# Fitting a nanobody to an Enterococcus DUF2316 protein

How do you cover a surface where oily side chains lie among charges of both signs? Burying hydrophobic groups is favorable, but stripping water from a charge is costly unless it finds a partner. That is the problem at this site on a DUF2316 domain-containing protein from an unclassified Enterococcus.

Our target: MSLTPQEMQATRTSFQENITLLNQSFEEIAQALNTSAAYVQAVANLDAVHIEDPWILKNYLEGQLQHSGKKPIPFTALKGDFHQYWFLDSQRIESGKLERSN

Our starting nanobody: EVQLQASGGGLVQAGGSLRLSCAASGRTSSIHATAWFRQAPGKEREFVTAILVRNGRTSYTDSVKGRFTISRDNAKNTVYLEMNSLKPEDTAVYYCATVAPDPEYPNRPLILNIYWGQGTQVTVSS

The predicted pose of the binder on its target:
Amino acid sequence: MSLTPQEMQATRTSFQENITLLNQSFEEIAQALNTSAAYVQAVANLDAVHIEDPWILKNYLEGQLQHSGKKPIPFTALKGDFHQYWFLDSQRIESGKLERSN
Amino acid sequence: EVQLQASGGGLVQAGGSLRLSCAASGRTSSIHATAWFRQAPGKEREFVTAILVRNGRTSYTDSVKGRFTISRDNAKNTVYLEMNSLKPEDTAVYYCATVAPDPEYPNRPLILNIYWGQGTQVTVSS
């Protein structure tokens, strides 16, 4: 998953757009993902500690939007089935938890 | 950058065992994962197994489950592939690969490169 600066900015924008569309606070998202609001903001800004974490946030946002009847705004860089990437911990991604308190 | 040296290949009879080594040098502290791939003559390179650095979790392609074991020695920056109960269809050039952050973006750990070692030949005779 090698992102150009343009892809990085597009991904950050997509996170911002989907979070706004979902209309949940960072605290609500953090509670759902077992982490802190500060860390949710860091993941959305692509300052995550683990390469799986943007996939976890993406899956959460898309799942919540679909459940509420809203159409997710597409991501252009975090594409495809994460199970196809041998270097990603797919079990961590499937857990849906960031497990980071700060 | 990361450099990889794969070794340990050879000729063995069916039912035999081999251990491959993948020694990493360079910026090894940034490695996220190491995998083995293989390429038989006339076929595409295929995934065999991987190990994740953070938690040691492993994955295997179905045809090698129960026969092959991947492991990592953190102190030596070396990943091993123990191959048991070898079959003629395991004959291939074996390559190790790692994923690590792109050195042009040292503060962006999500920008990744894949690094490949030279292959080591494994030949299993019937």
């Amino acid at each position: 998953m090698s992102l150009t600066p343009q892809e990085m900015q597009a991904t950050r924008t997509s996170f911002q757009e989907n979070i706004t569309l979902l209309n949940q606070s960072f605290e609500e998202i953090a509670q759902a993902l077992n982490t802190s609001a500060a860390y949710v903001q860091a993941v959305a800004n692509l300052d995550a500690v683990h390469i799986e974490d943007p996939w976890i946030l993406k899956n959460y946002l898309e799942g919540q939007l679909q459940h509420s009847g809203k159409k997710p705004i597409p991501f252009t860089a975090l594409k495809g089935d994460f199970h196809q990437y041998w270097f990603l911990d797919s079990q961590r991604i499937e857990s849906g938890k960031l497990e980071r308190s700060n | 950058e990361v450099q990889l040296q794969a070794s340990g290949g050879g000729l063995v009879q069916a039912g035999g065992s081999l251990r491959l080594s993948c020694a990493a040098s360079g910026r090894t502290s940034s490695i996220h994962a190491t995998a083995w791939f293989r390429q038989a003559p006339g076929k595409e390179r295929e995934f065999v197994t991987a190990i994740l650095v953070r938690n040691g979790r492993t994955s295997y392609t179905d045809s090698v489950k129960g026969r092959f074991t991947i492991s990592r020695d953190n102190a030596k920056n070396t990943v091993y592939l123990e191959m048991n109960s070898l079959k003629p269809e395991d004959t291939a050039v074996y390559y190790c690969a790692t994923v690590a952050p792109d050195p042009e973006y040292p503060n962006r750990p999500l920008i990744l490169n894949i690094y490949w070692g030279q292959g080591t030949q494994v030949t299993v005779s019937s």

Numbering runs sequentially along each chain, not by an antibody scheme. All structures and effects on binding here are computed, not measured.

At the start, CDR1, CDR3 and the framework surround target W86, CDR2 meets target D89, and CDR3 also reaches target M8 and I51. Each design is built from, and compared with, the best so far, which we call the reference.

## 1. A35→Y/V99→F/I111→M

Does A35→Y/V99→F/I111→M leave affinity intact? No, predicted affinity drops sharply. In the reference, binder A35 and V99 lie against target W86, and binder I111 against target M8. The variant has no reliable placement, so crowding by the new rings is only a guess.

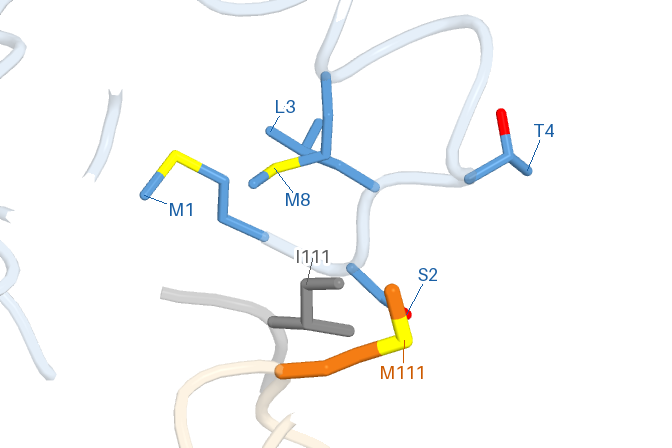
I111→M, overlaid on the earlier pose, with the old side chain gray, the new one orange, and target residues including L3, T4 and M8 blue. Dashes in these pictures mark polar contacts in a single prediction; the discussion ignores those that don't recur across predictions.

## 2. L52→E

Is the L52→E variant a stronger binder or a weaker one? A far weaker one, by prediction, with no dependable pose. Binder L52 rests on target F87 and D89, so glutamate probably sacrifices hydrophobic contact while bringing two negative charges together.

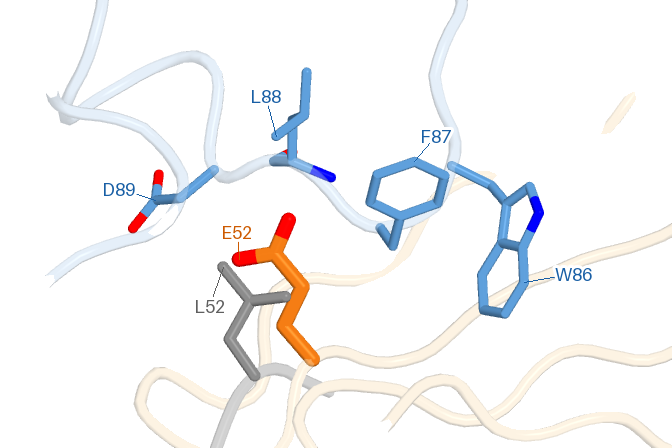
L52→E beside target F87 and D89.

## 3. T34→S/R57→Y/D102→N

If we make T34→S/R57→Y/D102→N, do we lose affinity? No, predicted affinity is about the same, and the reference stays. Binder position 57 gives up its salt bridge to target D89 and hydrogen bond to Q91, while the other two positions hardly engage the target. New contacts may compensate: binder R54 pairs with target E52, and binder Y105 meets target P5.

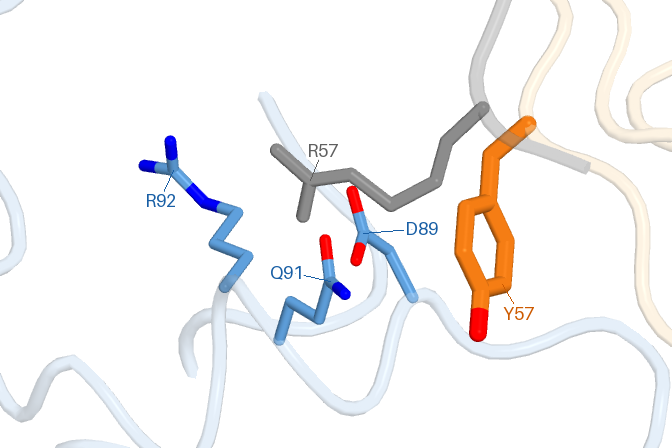
R57→Y with target D89, Q91 and R92.

## 4. L112→N

Does affinity survive L112→N? Yes, it is predicted to be roughly intact. Leucine's contacts with target I51 and F87 give way to hydrogen bonds with target M1 and S2, and binder R54 loses its salt bridge to target D89. The trade appears even, and we keep leucine.

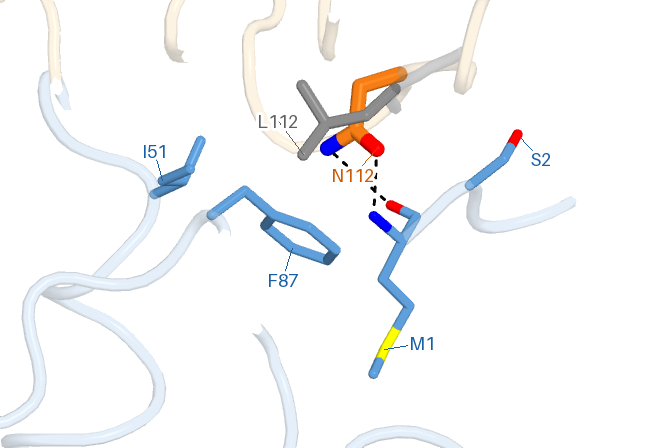
L112→N among target M1, S2, I51 and F87.

## 5. R54→Q/A97→M/L110→M

Does R54→Q/A97→M/L110→M make a stronger binder or a weaker one? A weaker one, as modelled. Binder M97 settles against target W86, and binder M110 forms a backbone hydrogen bond with target L3. However, binder position 54 loses its salt bridge to target D89, and binder A33 and V99 leave target F87. These losses may outweigh the gains.

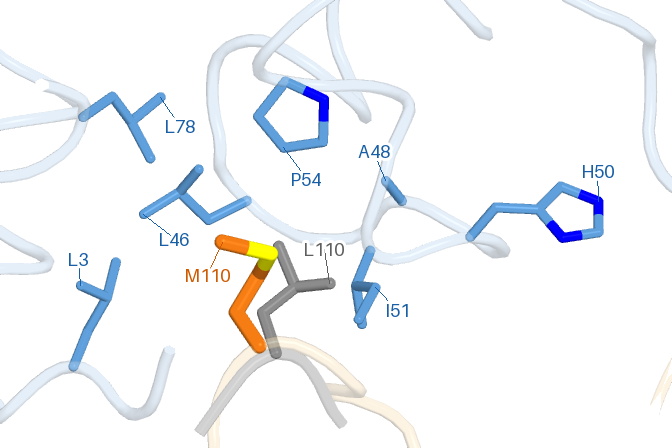
L110→M near target L3, L46, I51 and P54.

## 6. R108→E

If we make R108→E, do we lose affinity? No, we gain predicted affinity, and this becomes the reference. The arginine pairs with target D47 but sits close to the positive target R12. Glutamate keeps the contact with target M8 and forms a salt bridge with R12, plausibly turning repulsion into attraction. Neighboring CDR3 residues also gain contacts with target P5 and M8.

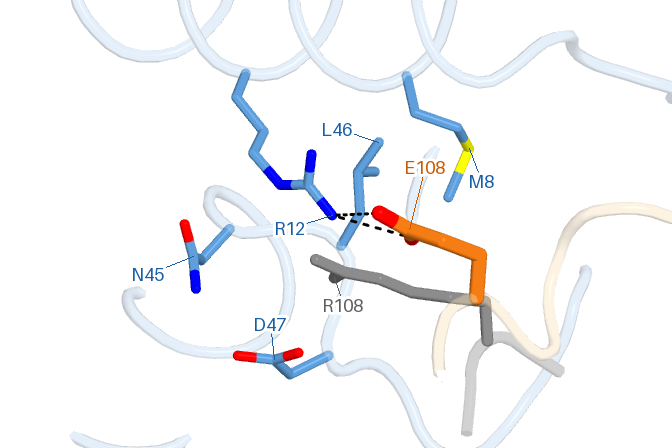
R108→E with target M8, R12 and D47.

## 7. A33→L/A35→S/T98→S

Is affinity preserved with A33→L/A35→S/T98→S? No, computed affinity falls steeply. Both binder alanines touch target W86, which binder T98 only grazes. Added bulk or polarity may disturb that fit, but without a trustworthy pose we cannot tell.

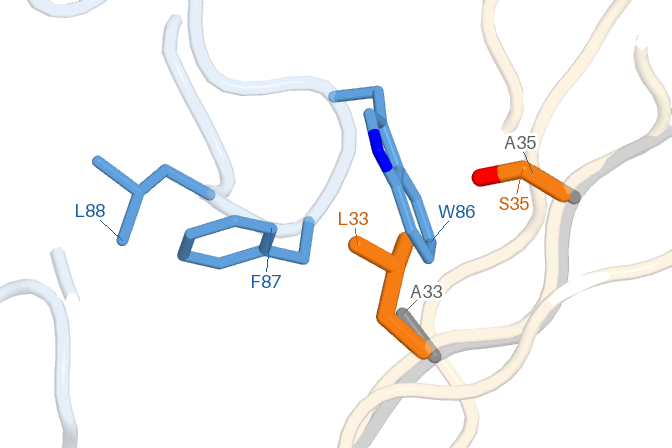
A33→L/A35→S, overlaid on the earlier pose, with target W86, F87 and L88.

## 8. P109→I

Which describes P109→I, stronger binding or weaker? Stronger, the prediction says, and we carry it forward. Here proline has no lasting contact with the target, whereas isoleucine reaches target L46, A48 and P54. A branched hydrocarbon seems to suit this hydrophobic patch. Next door, binder L110 leaves target L46 and gains a backbone hydrogen bond with target L3.

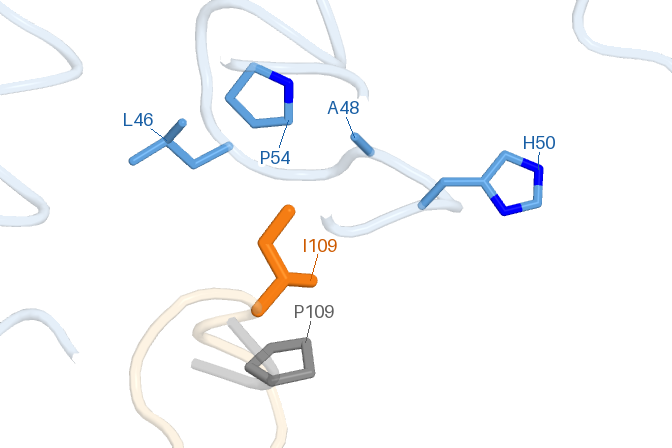
P109→I beside target L46, A48 and P54.

## 9. A35→F/V99→M/I109→Y

Does A35→F/V99→M/I109→Y cost us affinity? Yes, the predicted loss is large. We enlarge both binder residues facing target W86, and the one facing target L46, A48 and P54. Overfilling is plausible, although no credible complex emerges to show it.

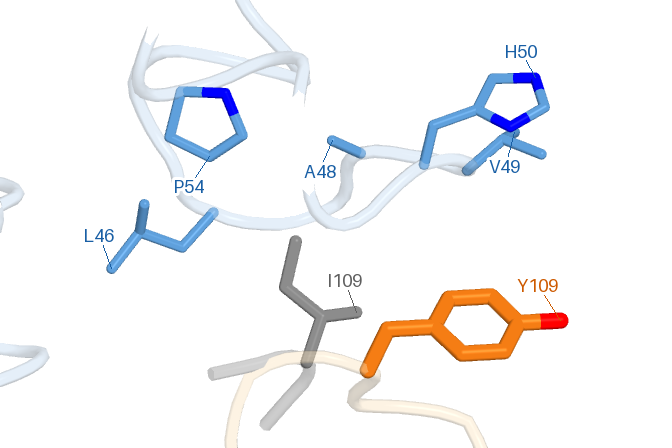
I109→Y with target L46, A48 and P54.

## 10. R57→S/E108→N/I109→P

Does R57→S/E108→N/I109→P leave affinity intact? No, modelled affinity drops a long way. Serine loses touch with target D89 and Q91, and asparagine cannot form the salt bridge to target R12. Proline does touch the hydrophobic patch this time. Losing these charge pairs probably matters, though we cannot apportion the blame.

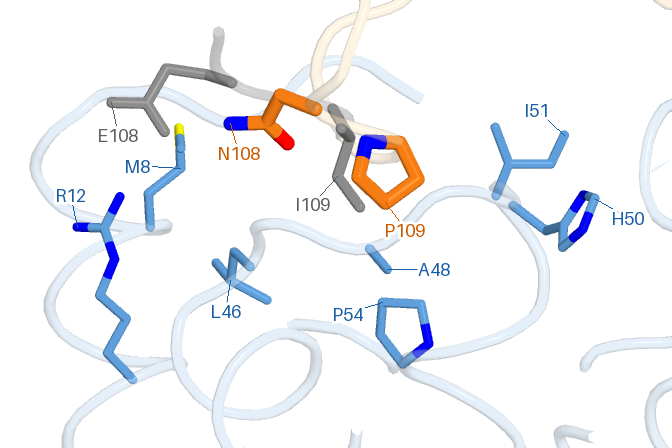
E108→N/I109→P with target M8, R12, A48 and P54.

## 11. I111→L

Is the I111→L variant stronger or weaker than the reference? Weaker, by computation. Isoleucine contacts target T4, P5 and M8, while leucine keeps P5 and trades the others for target L3. The two are isomers, so the position of the branch appears to matter.

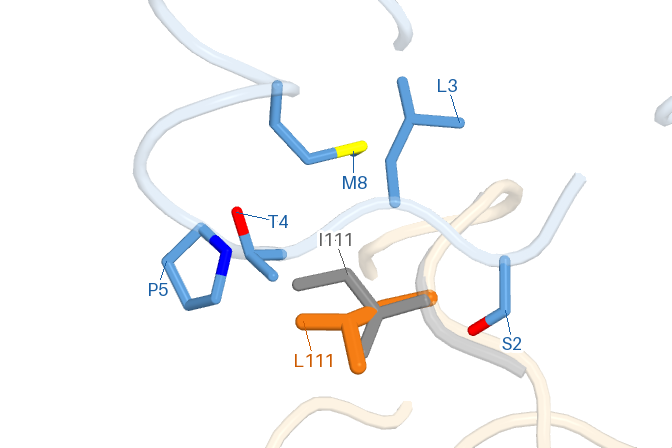
I111→L against target L3, T4, P5 and M8.

## 12. A35→Y

If we make A35→Y alone, do we lose affinity? Yes, predicted affinity falls heavily. Tyrosine keeps target W86, adds target F87 and hydrogen-bonds to its backbone. Meanwhile binder A33 loses target W86, and binder I109 loses target P54. The contacts alone hardly explain so large a drop; perhaps the ring wedges its neighbors away.

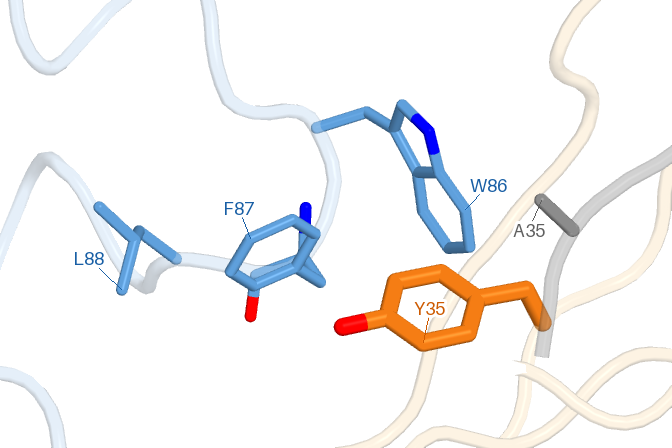
A35→Y beside target W86, F87 and L88.

## 13. A50→V/R54→K/I109→L

Does A50→V/R54→K/I109→L strengthen binding or weaken it? It strengthens predicted binding, giving us a new reference. Valine stays on target W86, which binder A97 and I114 now join as binder A33 withdraws. Lysine hydrogen-bonds to the backbone of target V49, leaving behind both the salt bridge to target D89 and the like charge of target R92. Leucine adds target I51. Any of the three could drive the gain.

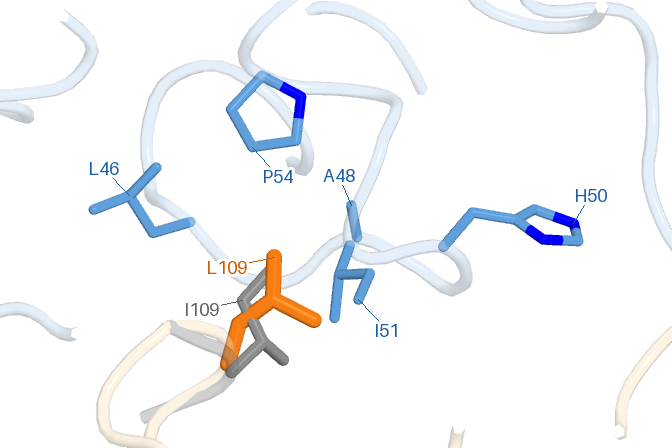
I109→L among target L46, A48, I51 and P54.

## 14. N55→P/T98→N/L110→V

Do we give up affinity with N55→P/T98→N/L110→V? Yes, a great deal by prediction, and the pose becomes uncertain. Proline cannot reproduce the hydrogen bond from binder N55 to target D89. Valine may be too short to span target L3, M8, I51 and P54 as leucine does. Binder T98 only brushes target W86, but its substitution may contribute too.

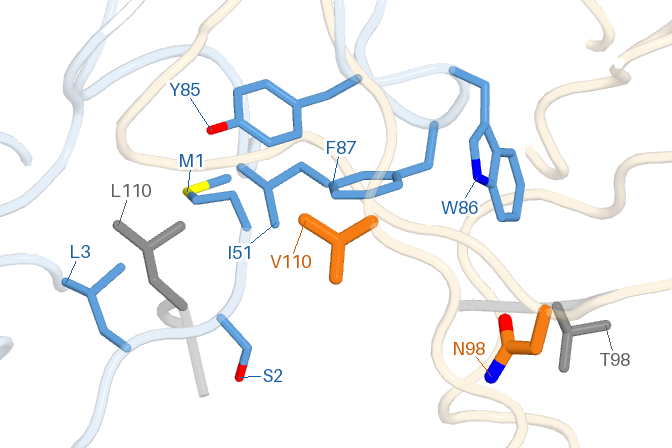
T98→N/L110→V, overlaid on the earlier pose, with target L3, I51 and W86.

## 15. L109→Y

Does affinity hold after L109→Y? No, it is predicted to drop. Tyrosine extends to target V49 and H50 but loses target P54. A flat ring may fit this patch less snugly than a branched aliphatic chain, despite its wider reach.

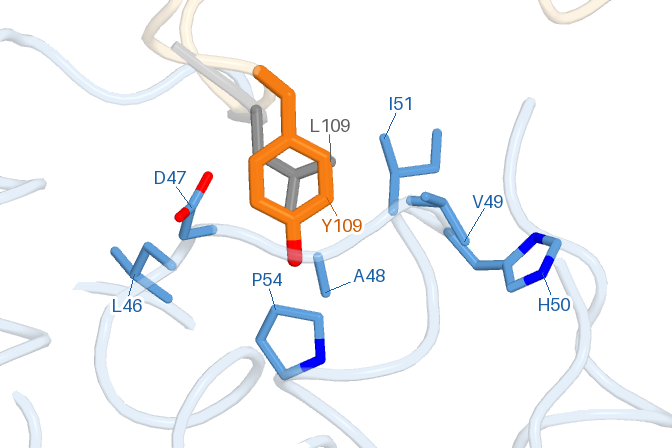
L109→Y with target L46, V49, H50 and P54.

## 16. L52→S/A97→Y/E108→D

Is L52→S/A97→Y/E108→D a stronger binder or a weaker one? Much weaker, as computed, with no convincing docked arrangement. Serine offers target F87 less hydrophobic surface, tyrosine may crowd target W86, and aspartate may fall short of target R12. None of these possibilities is isolated here.

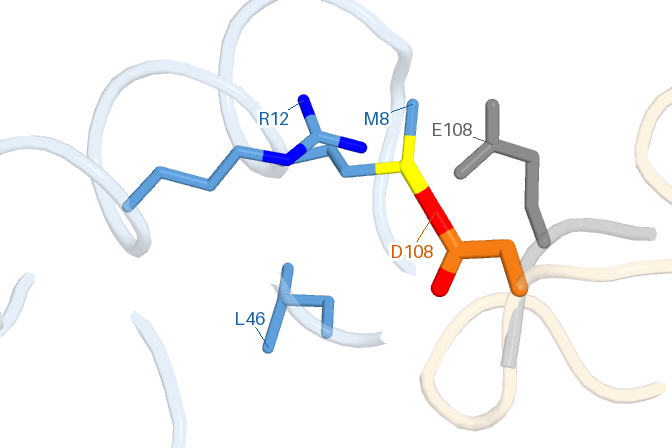
E108→D near target M8, R12 and L46.

## 17. H32→R/K54→R/E108→N

If we make H32→R/K54→R/E108→N, do we lose affinity? Yes, predicted affinity falls sharply. Binder position 32 loses target I51, and binder position 108 loses its salt bridge to target R12. Binder R54 pairs with target D89 and E99 but again approaches target R92, while binder L109 slips off target L46, A48 and P54. The new salt bridges apparently cannot repay these losses.

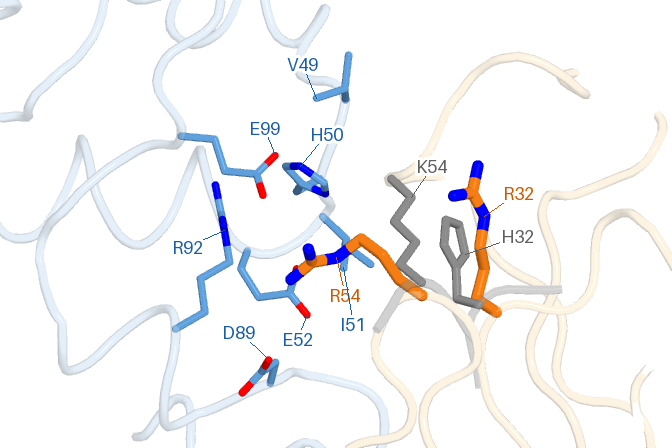
H32→R/K54→R with target I51, D89, R92 and E99.

## What does this target want?

The best overall is design 13, which carries A50→V/R54→K/R108→E/P109→L and is predicted to bind far better than the start.

Its sequence: EVQLQASGGGLVQAGGSLRLSCAASGRTSSIHATAWFRQAPGKEREFVTVILVKNGRTSYTDSVKGRFTISRDNAKNTVYLEMNSLKPEDTAVYYCATVAPDPEYPNELLILNIYWGQGTQVTVSS

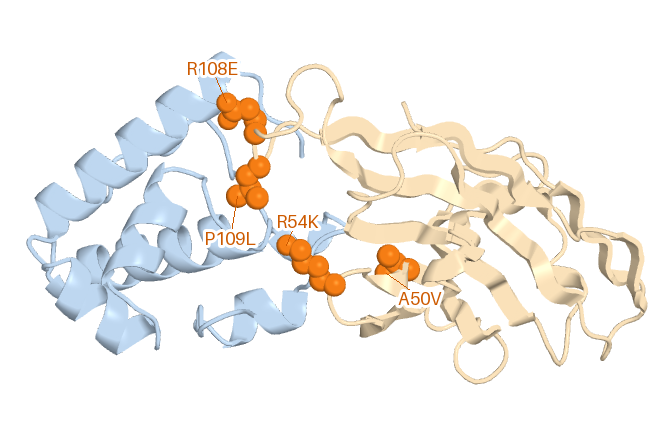
The final complex, with the target pale blue, the binder pale orange and side chains that differ from the start as orange spheres.

The predictions favor a close hydrophobic enclosure for target W86 and F87, built from binder A33, A35, F37, F47, V50, L52, A97, V99 and I114. Along CDR3, they favor glutamate at 108 facing target R12, leucine or isoleucine at 109 on the patch around target L46, and isoleucine at 111 against target P5 and M8. Binder L110 adds a backbone hydrogen bond to target L3.

Binder N55 and R57 give target D89 polar partners, although tyrosine at 57 is tolerated in one combination, as is asparagine alone at 112. Binder V50 and K54 are supported only as part of a group.

In the binder, the predictions argue against an aromatic ring at 35, tyrosine at 109, glutamate at 52, arginine at 108 and leucine at 111. They favor matching shape and charge over simply adding contacts.